# Mutating a nanobody against thiamine biosynthesis protein ThiS

Target, ThiS from Rhodospirillales: MSEITSATRPDTIRVTVNGEARHLPQGASLVALLAELGLDTRKVAVERNEEIVPRSTYAATRLEAGDSLEIVHFIGGG

Starting nanobody (VHH): EVQLVESGGGLVQPGRSLTLSCAASGFLSDNYVMGWYRQAPGKQRELVAAIFGGGTNYADSVKGRFTISRDNAKNSIYLQMNSLRPEDTALYYCARYDIDSPNPELVWGQGTQVTVSS

Predicted starting complex, target first:
């Protein structure tokens, strides 16, 4: 008995970044997301589900479906 | 055990200005992210402005009207609020954390109320 219940299920997760939906590969890291957004990790702060993510953990932080991310980009002033 | 104390809030008419201050009881340095957050009744707390190193960030709703600054010698940050609108009415909090700490902890002040009403 074979059953195709998820034969074409997308291998993606849905997260919210600054209030906007974004689809990512399952298992995506925070550092990978930042790189896709073109952001310099030295110039950002990230809250995940209302908790600060230490910059030292960006590469090890695996995003999950339903995560809410607030990414603050610090822009040099003149 | 750092404590943050906000001041400068008040009741003002639309179009007026206020300057908020946040004094820290401990040492401030460029390694800390410092910021102003606000929470209106029935709404979620939102970031208003933040400063880290030489860089700043502002919520879109306040760009061009609010300016954050930091004076490490006085262990203080400031929020200059110009052209105030009724929607700026909120409890304003100062916050601080070390973004490089493996366990960053947000330190919050008690808040200072800003009410903009005609």
């Amino acid at each position: 008995m074979s059953e195709i219940t998820s034969a074409t299920r997308p291998d993606t997760i849905r997260v919210t970044v600054n209030g906007e939906a974004r689809h990512l590969p399952q298992g995506a890291s925070l550092v990978a997301l930042l790189a896709e957004l073109g952001l310099d990790t030295r110039k950002v702060a990230v809250e995940r589900n209302e908790e600060i993510v230490p910059r030292s953990t960006y590469a090890a932080t695996r995003l999950e479906a339903g995560d809410s991310l607030e990414i603050v980009h610090f822009i040099g002033g003149g | 055990e750092v404590q943050l104390v906000e001041s400068g809030g008040g009741l003002v008419q639309p179009g007026r200005s206020l300057t908020l201050s946040c004094a820290a009881s401990g040492f401030l340095s460029d390694n800390y992210v410092m910021g102003w957050y606000r929470q209106a009744p029935g709404k979620q707390r939102e970031l208003v402005a933040a400063i880290f190193g030489g860089g700043t960030n502002y919520a879109d709703s306040v760009k061009g009207r609010f300016t954050i600054s930091r004076d490490n010698a006085k262990n203080s940050i400031y929020l200059q609020m110009n052209s105030l609108r009724p929607e700026d009415t909120a409890l304003y909090y100062c916050a601080r954390y070390d973004i490089d700490s493996p366990n960053p902890e947000l330190v919050w002040g008690q808040g200072t109320q800003v009410t903009v009403s005609s």

The site comprised strand residues of ThiS, including Ala45 and Val72 to Ile75, together with loop residues Ile52 and Pro54 and helical Arg55. The binder's CDR2 lay along the Val72 to Ile75 stretch, while CDR3 met the other residues. Numbering is sequential along each chain and follows no antibody scheme.

All structures were computer models, and the effects on binding were predicted from them rather than measured. Each candidate was made from the best design so far, called the parent, and compared with it.

## Asp100→Arg

With Asp100→Arg, predicted recognition of ThiS deteriorated sharply. Asp100 in CDR3 had formed a salt bridge with target Arg55, and the mutant could not be placed reliably. Reversing the charge probably turned an attraction into a repulsion.

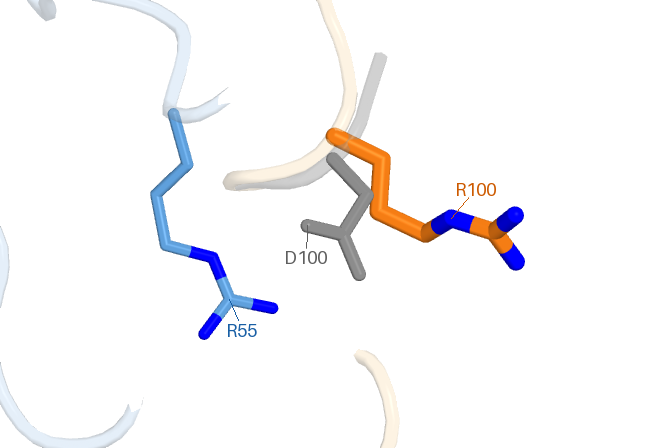
Asp100→Arg laid onto the parent's pose, with the old side chain gray, the new one orange and target Arg55 blue. These views use one predicted model apiece and draw its polar contacts as dashes; the text counts only contacts that most of the models share.

## Gly55→Asn

After Gly55→Asn, the binder was expected to bind far more loosely. This CDR2 glycine had grazed target Phe74, Ile75 and Gly76; asparagine left no dependable model of the complex. The position may lack room for a side chain.

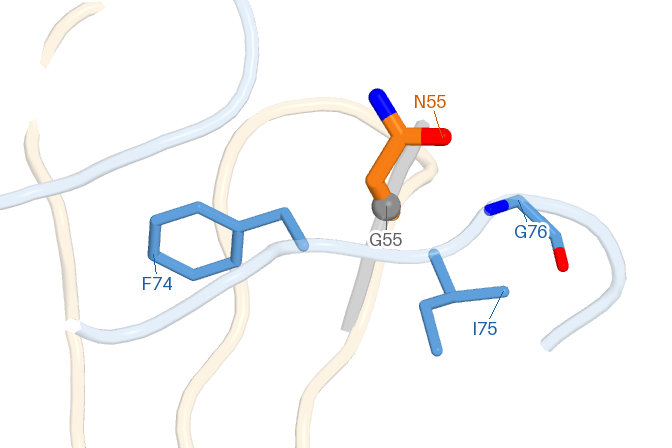
Gly55→Asn beside target Phe74, Ile75 and Gly76.

## Ile99→Tyr

I counted Ile99→Tyr as a loss for predicted binding. Ile99 in CDR3 had rested against target Ala45 and Arg55, sharing a backbone hydrogen bond with the latter. The tyrosine variant's placement was uncertain, perhaps because the ring was too bulky.

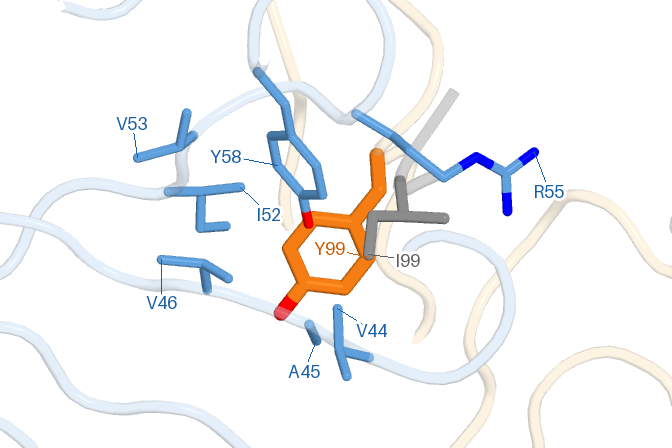
Ile99→Tyr among target residues including Ala45, Arg55 and Tyr58.

## Ile99→Trp

The Ile99→Trp candidate fell far short of the parent in modelled binding. No trustworthy arrangement replaced isoleucine's contacts with target Ala45 and Arg55. A larger ring bringing a larger loss suggested limited space, and the starting design remained the parent.

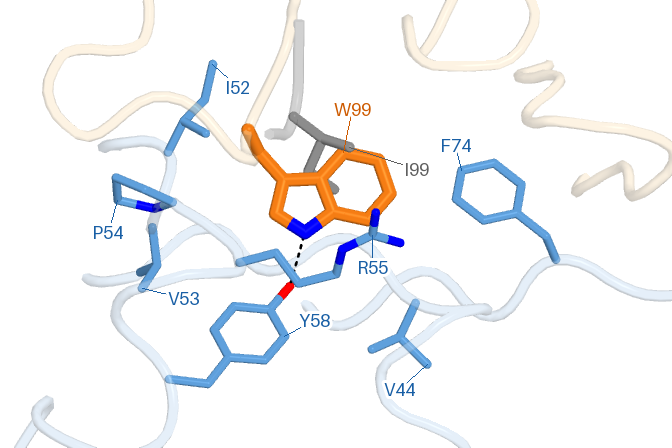
Ile99→Trp with nearby target residues, including Ile52, Arg55 and Phe74.

## Phe52→Leu

Bearing Phe52→Leu, the binder was predicted to bind more strongly and became the parent. Phe52 in CDR2 had touched target Arg55 and Phe74, whereas leucine kept only Phe74. The smaller side chain may have fitted that ring more comfortably, although the contacts alone did not explain the gain.

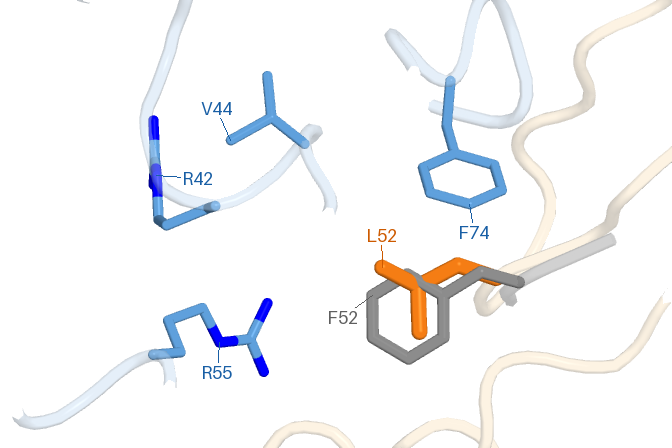
Phe52→Leu with target Arg42, Val44, Arg55 and Phe74.

## Ile99→Leu

For Ile99→Leu, the computed outcome was looser binding than the parent's. Leucine preserved both the packing against target Ala45 and Arg55 and the backbone hydrogen bond. Since the two residues are isomers, branching probably mattered here as well as size.

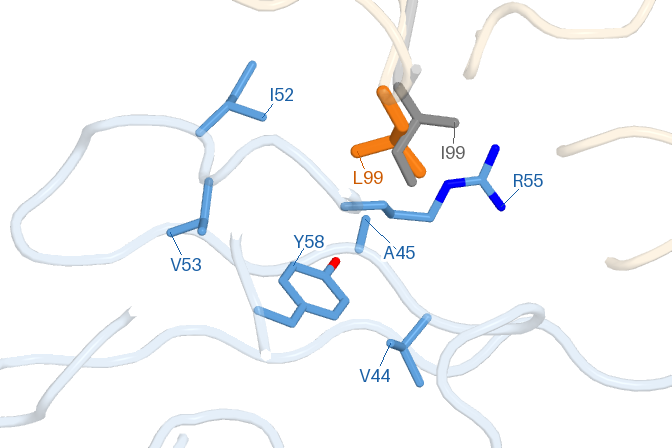
Ile99→Leu among target residues including Ala45, Ile52 and Arg55.

## Gly55→Ile

Once Gly55→Ile was made, predicted recognition worsened greatly. Glycine had skimmed target Phe74 through Gly77, and the mutant had no reliable bound position. Like asparagine, isoleucine may have crowded this stretch or resisted a backbone conformation that glycine adopts easily.

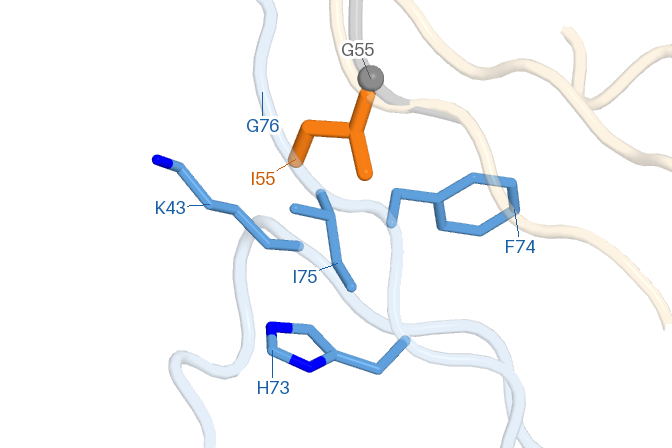
Gly55→Ile laid onto the parent's pose, near target Lys43 and His73 through Gly76.

## Pro102→Glu

After Pro102→Glu, the binder was expected to bind about as before, and the mutation was not kept. Both residues only brushed target Pro54, suggesting that this CDR3 position was too peripheral for the new charge to matter.

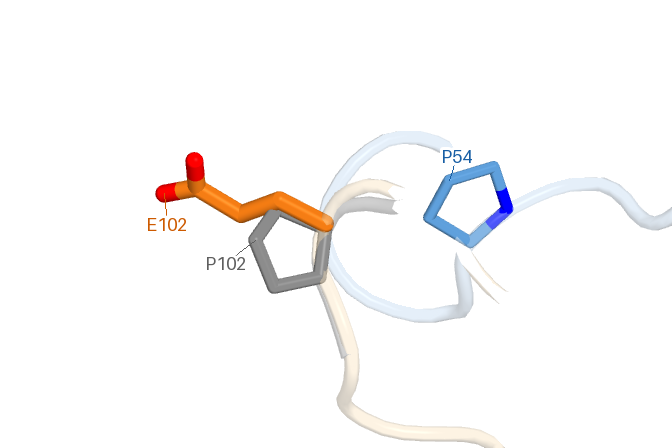
Pro102→Glu beside target Pro54.

## Asn31→Ser

I counted Asn31→Ser as a win for predicted binding, and it was carried forward. Neither residue at this CDR1 position touched the target consistently, so contacts offered no explanation. An indirect effect on loop shape was possible.

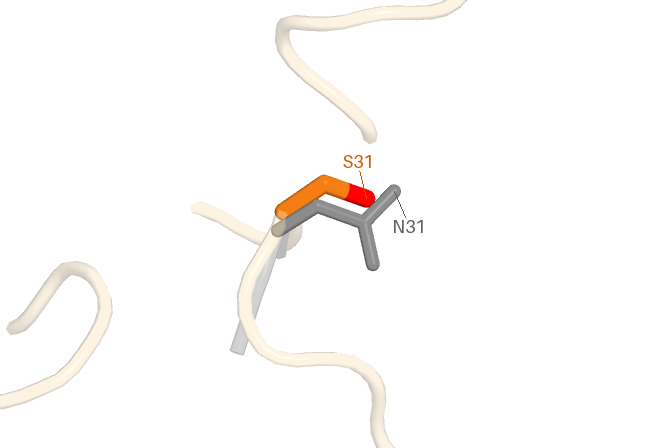
Asn31→Ser, with no target residue close enough to draw.

## Ala50→Val

The Ala50→Val candidate underperformed the parent in computed binding. Both side chains at this CDR2 position lay against target Phe74. With binder Val33 and Leu52 also meeting that residue, valine's extra bulk may have overfilled a snug space.

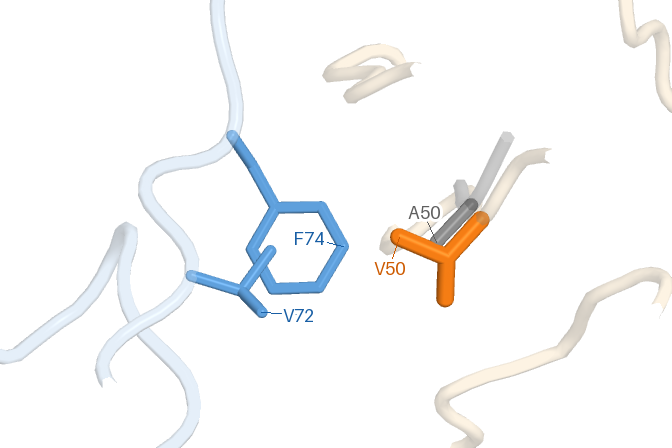
Ala50→Val next to target Val72 and Phe74.

## Gly54→Asp

Carrying Gly54→Asp, the binder had essentially unchanged predicted affinity. This CDR2 glycine had made glancing contact with target Ile75 through Gly77, while aspartate settled against Gly77. The firmer contact brought no evident benefit, so glycine stayed.

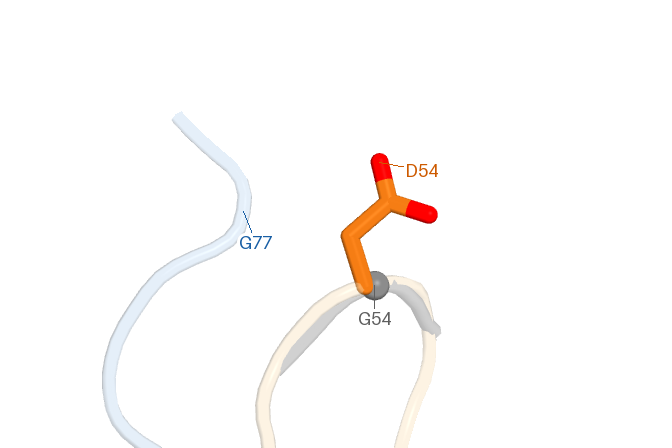
Gly54→Asp beside target Gly77.

## Tyr97→Leu

For Tyr97→Leu, the prediction was a looser binder than the parent. Leucine still met target Ile52, as this CDR3 tyrosine had. The broad aromatic ring probably covered that hydrophobic side chain better.

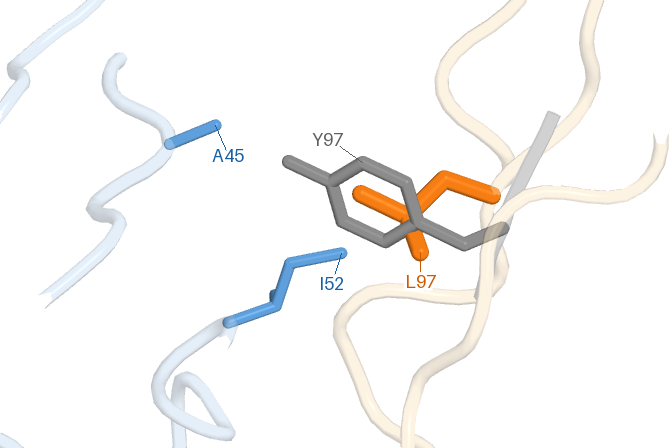
Tyr97→Leu with target Ala45 and Ile52.

## Gly55→Ile in the Ser31 parent

When Gly55→Ile was repeated in the parent carrying Ser31, modelled recognition again deteriorated sharply. Glycine's light contact with target Phase74 through Gly77 gave way to an uncertain placement, consistent with a local constraint in CDR2 that the CDR1 change did not relieve.

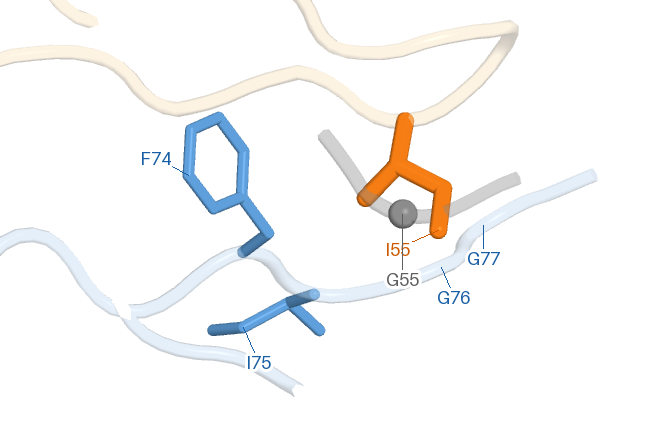
Gly55→Ile alongside target Phe74, Ile75, Gly76 and Gly77.

## Ile51→Asp

After Ile51→Asp, far looser binding was predicted. Ile51 in CDR2 had scarcely reached target Phe74, yet the mutant yielded no credible complex. This residue usually faces a nanobody's core, where a charge could unsettle the loop's support.

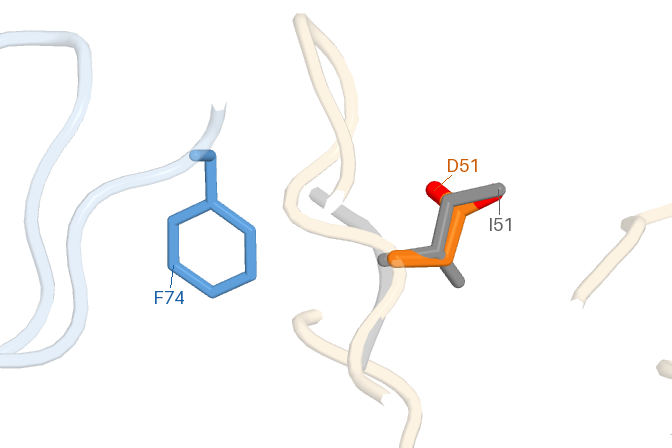
Ile51→Asp laid onto the parent's pose, near target Phe74.

## Ser31→Asp

I marked Ser31→Asp as a loss for predicted binding. Aspartate, like serine, made no lasting target contact, leaving the cause unclear. Serine had now outranked both asparagine and aspartate, perhaps because CDR1 accommodated a smaller residue better.

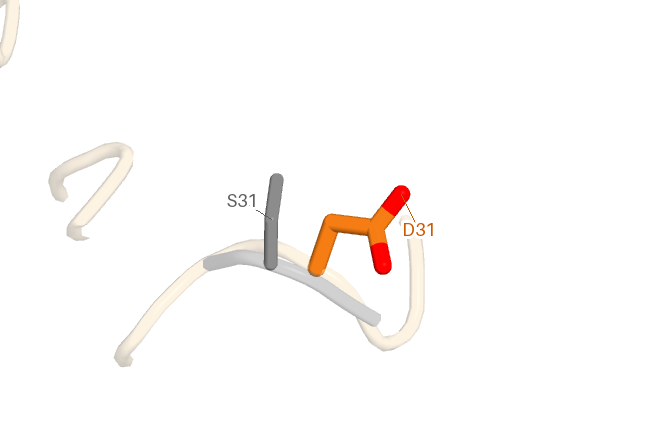
Ser31→Asp, with no target residue within drawing distance.

## Ile51→Val

The Ile51→Val candidate paralleled the parent in modelled binding and was not adopted. Contact with target Phe74 stayed marginal, although binder Asn57 now leaned on that residue. Tolerance of valine but not aspartate suggested that hydrophobic character was what mattered.

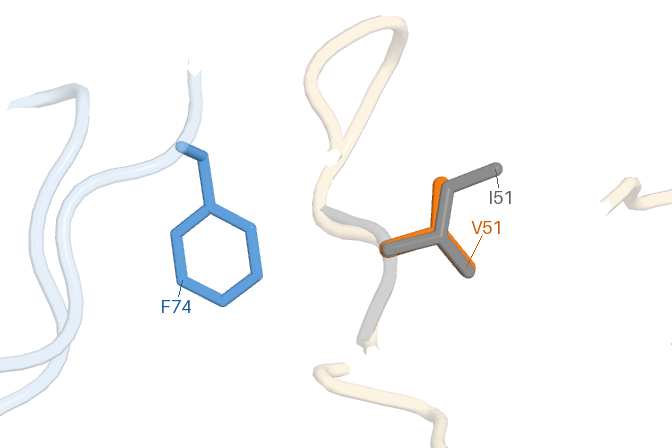
Ile51→Val near target Phe74.

## Tyr97→His

Bearing Tyr97→His, the binder was predicted to bind much less strongly. The contact with target Ile52 persisted, but histidine's smaller, more polar ring was probably a poor partner for it. Leucine's milder loss fitted a preference for both breadth and hydrophobicity.

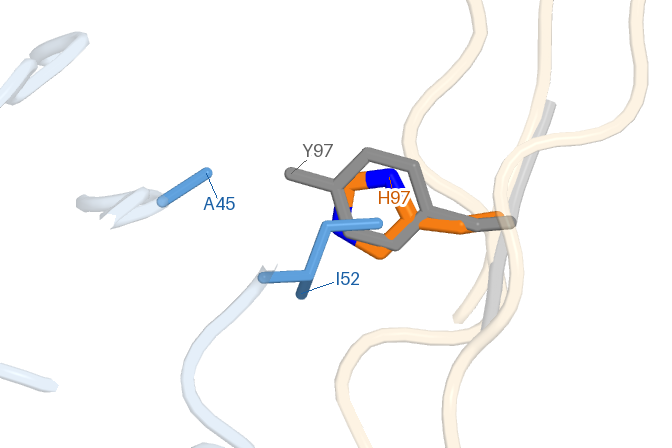
Tyr97→His with target Ala45 and Ile52.

## Thr56→Leu

For Thr56→Leu, computed binding was on par with the parent, which was retained. The CDR2 backbone hydrogen bond to target Ile75 survived, and binder Asn57 gained contact with target Phe74. A bond between main chains can tolerate different side chains, which may explain the tie.

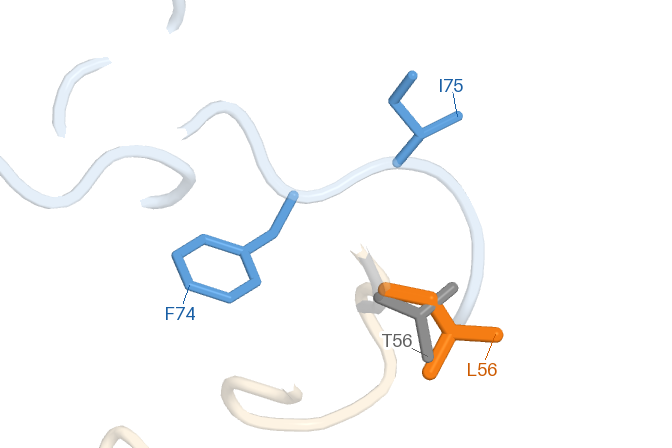
Thr56→Leu beside target Phe74 and Ile75.

## Leu106→Arg

With Leu106→Arg, predicted recognition improved, and the mutation was kept. Leucine in CDR3 had rested on target Ile52; arginine maintained that contact and added a salt bridge to target Glu47. Its hydrocarbon stem probably stood in for leucine while its charged tip supplied the gain.

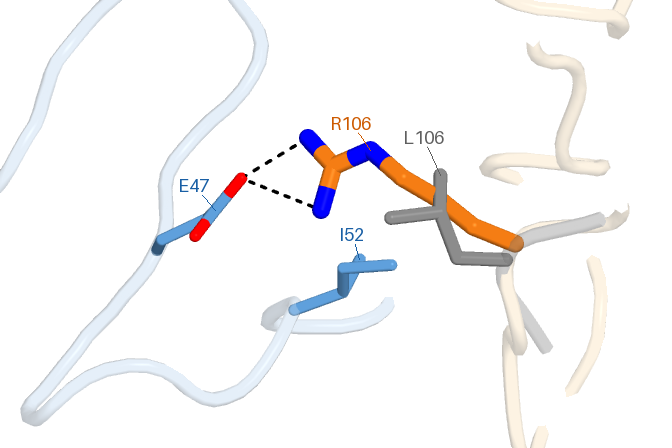
Leu106→Arg with target Glu47 and Ile52.

## Asn31→Ser + Phe52→Leu + Leu106→Arg

The best design overall: EVQLVESGGGLVQPGRSLTLSCAASGFLSDSYVMGWYRQAPGKQRELVAAILGGGTNYADSVKGRFTISRDNAKNSIYLQMNSLRPEDTALYYCARYDIDSPNPERVWGQGTQVTVSS

With these three mutations, it ranked far above the start in predicted binding, and its interface was modelled with confidence.

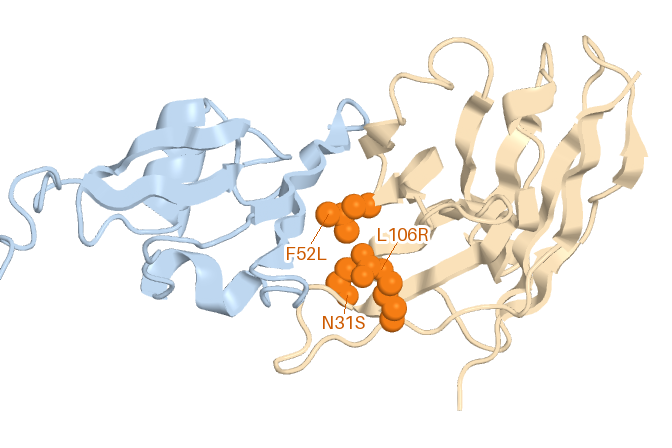
The final complex, with the target pale blue, the binder pale orange and the side chains of binder Ser31, Leu52 and Arg106 as orange spheres.

## What ThiS wants from a binder

The predictions favored compact hydrophobic side chains around target Phe74, supplied by binder Val33, Ala50 and Leu52. Nearby, binder Leu47 and Asn57 met target Val72, while binder Thr56 and Asn57 hydrogen-bonded to the target backbone. CDR2 did best with glycine at 55 and a hydrophobic residue at 51.

In CDR3, they favored isoleucine at 99 against target Ala45 and Arg55, and tyrosine at 97 against target Ile52, which binder Pro104 also touched. Complementary charges completed the interface: binder Asp100 for target Arg55, and binder Arg106 for target Glu47. Serine was preferred at binder position 31, without a clear structural reason.

The binder changes to avoid, by these predictions, were a positive charge at 100, replacement of Gly55, aspartate at 51 or 31, extra bulk at 50, rings or altered branching at 99, and smaller residues at 97. Positions 54, 56 and 102 each tolerated the one replacement tried but gained nothing from it.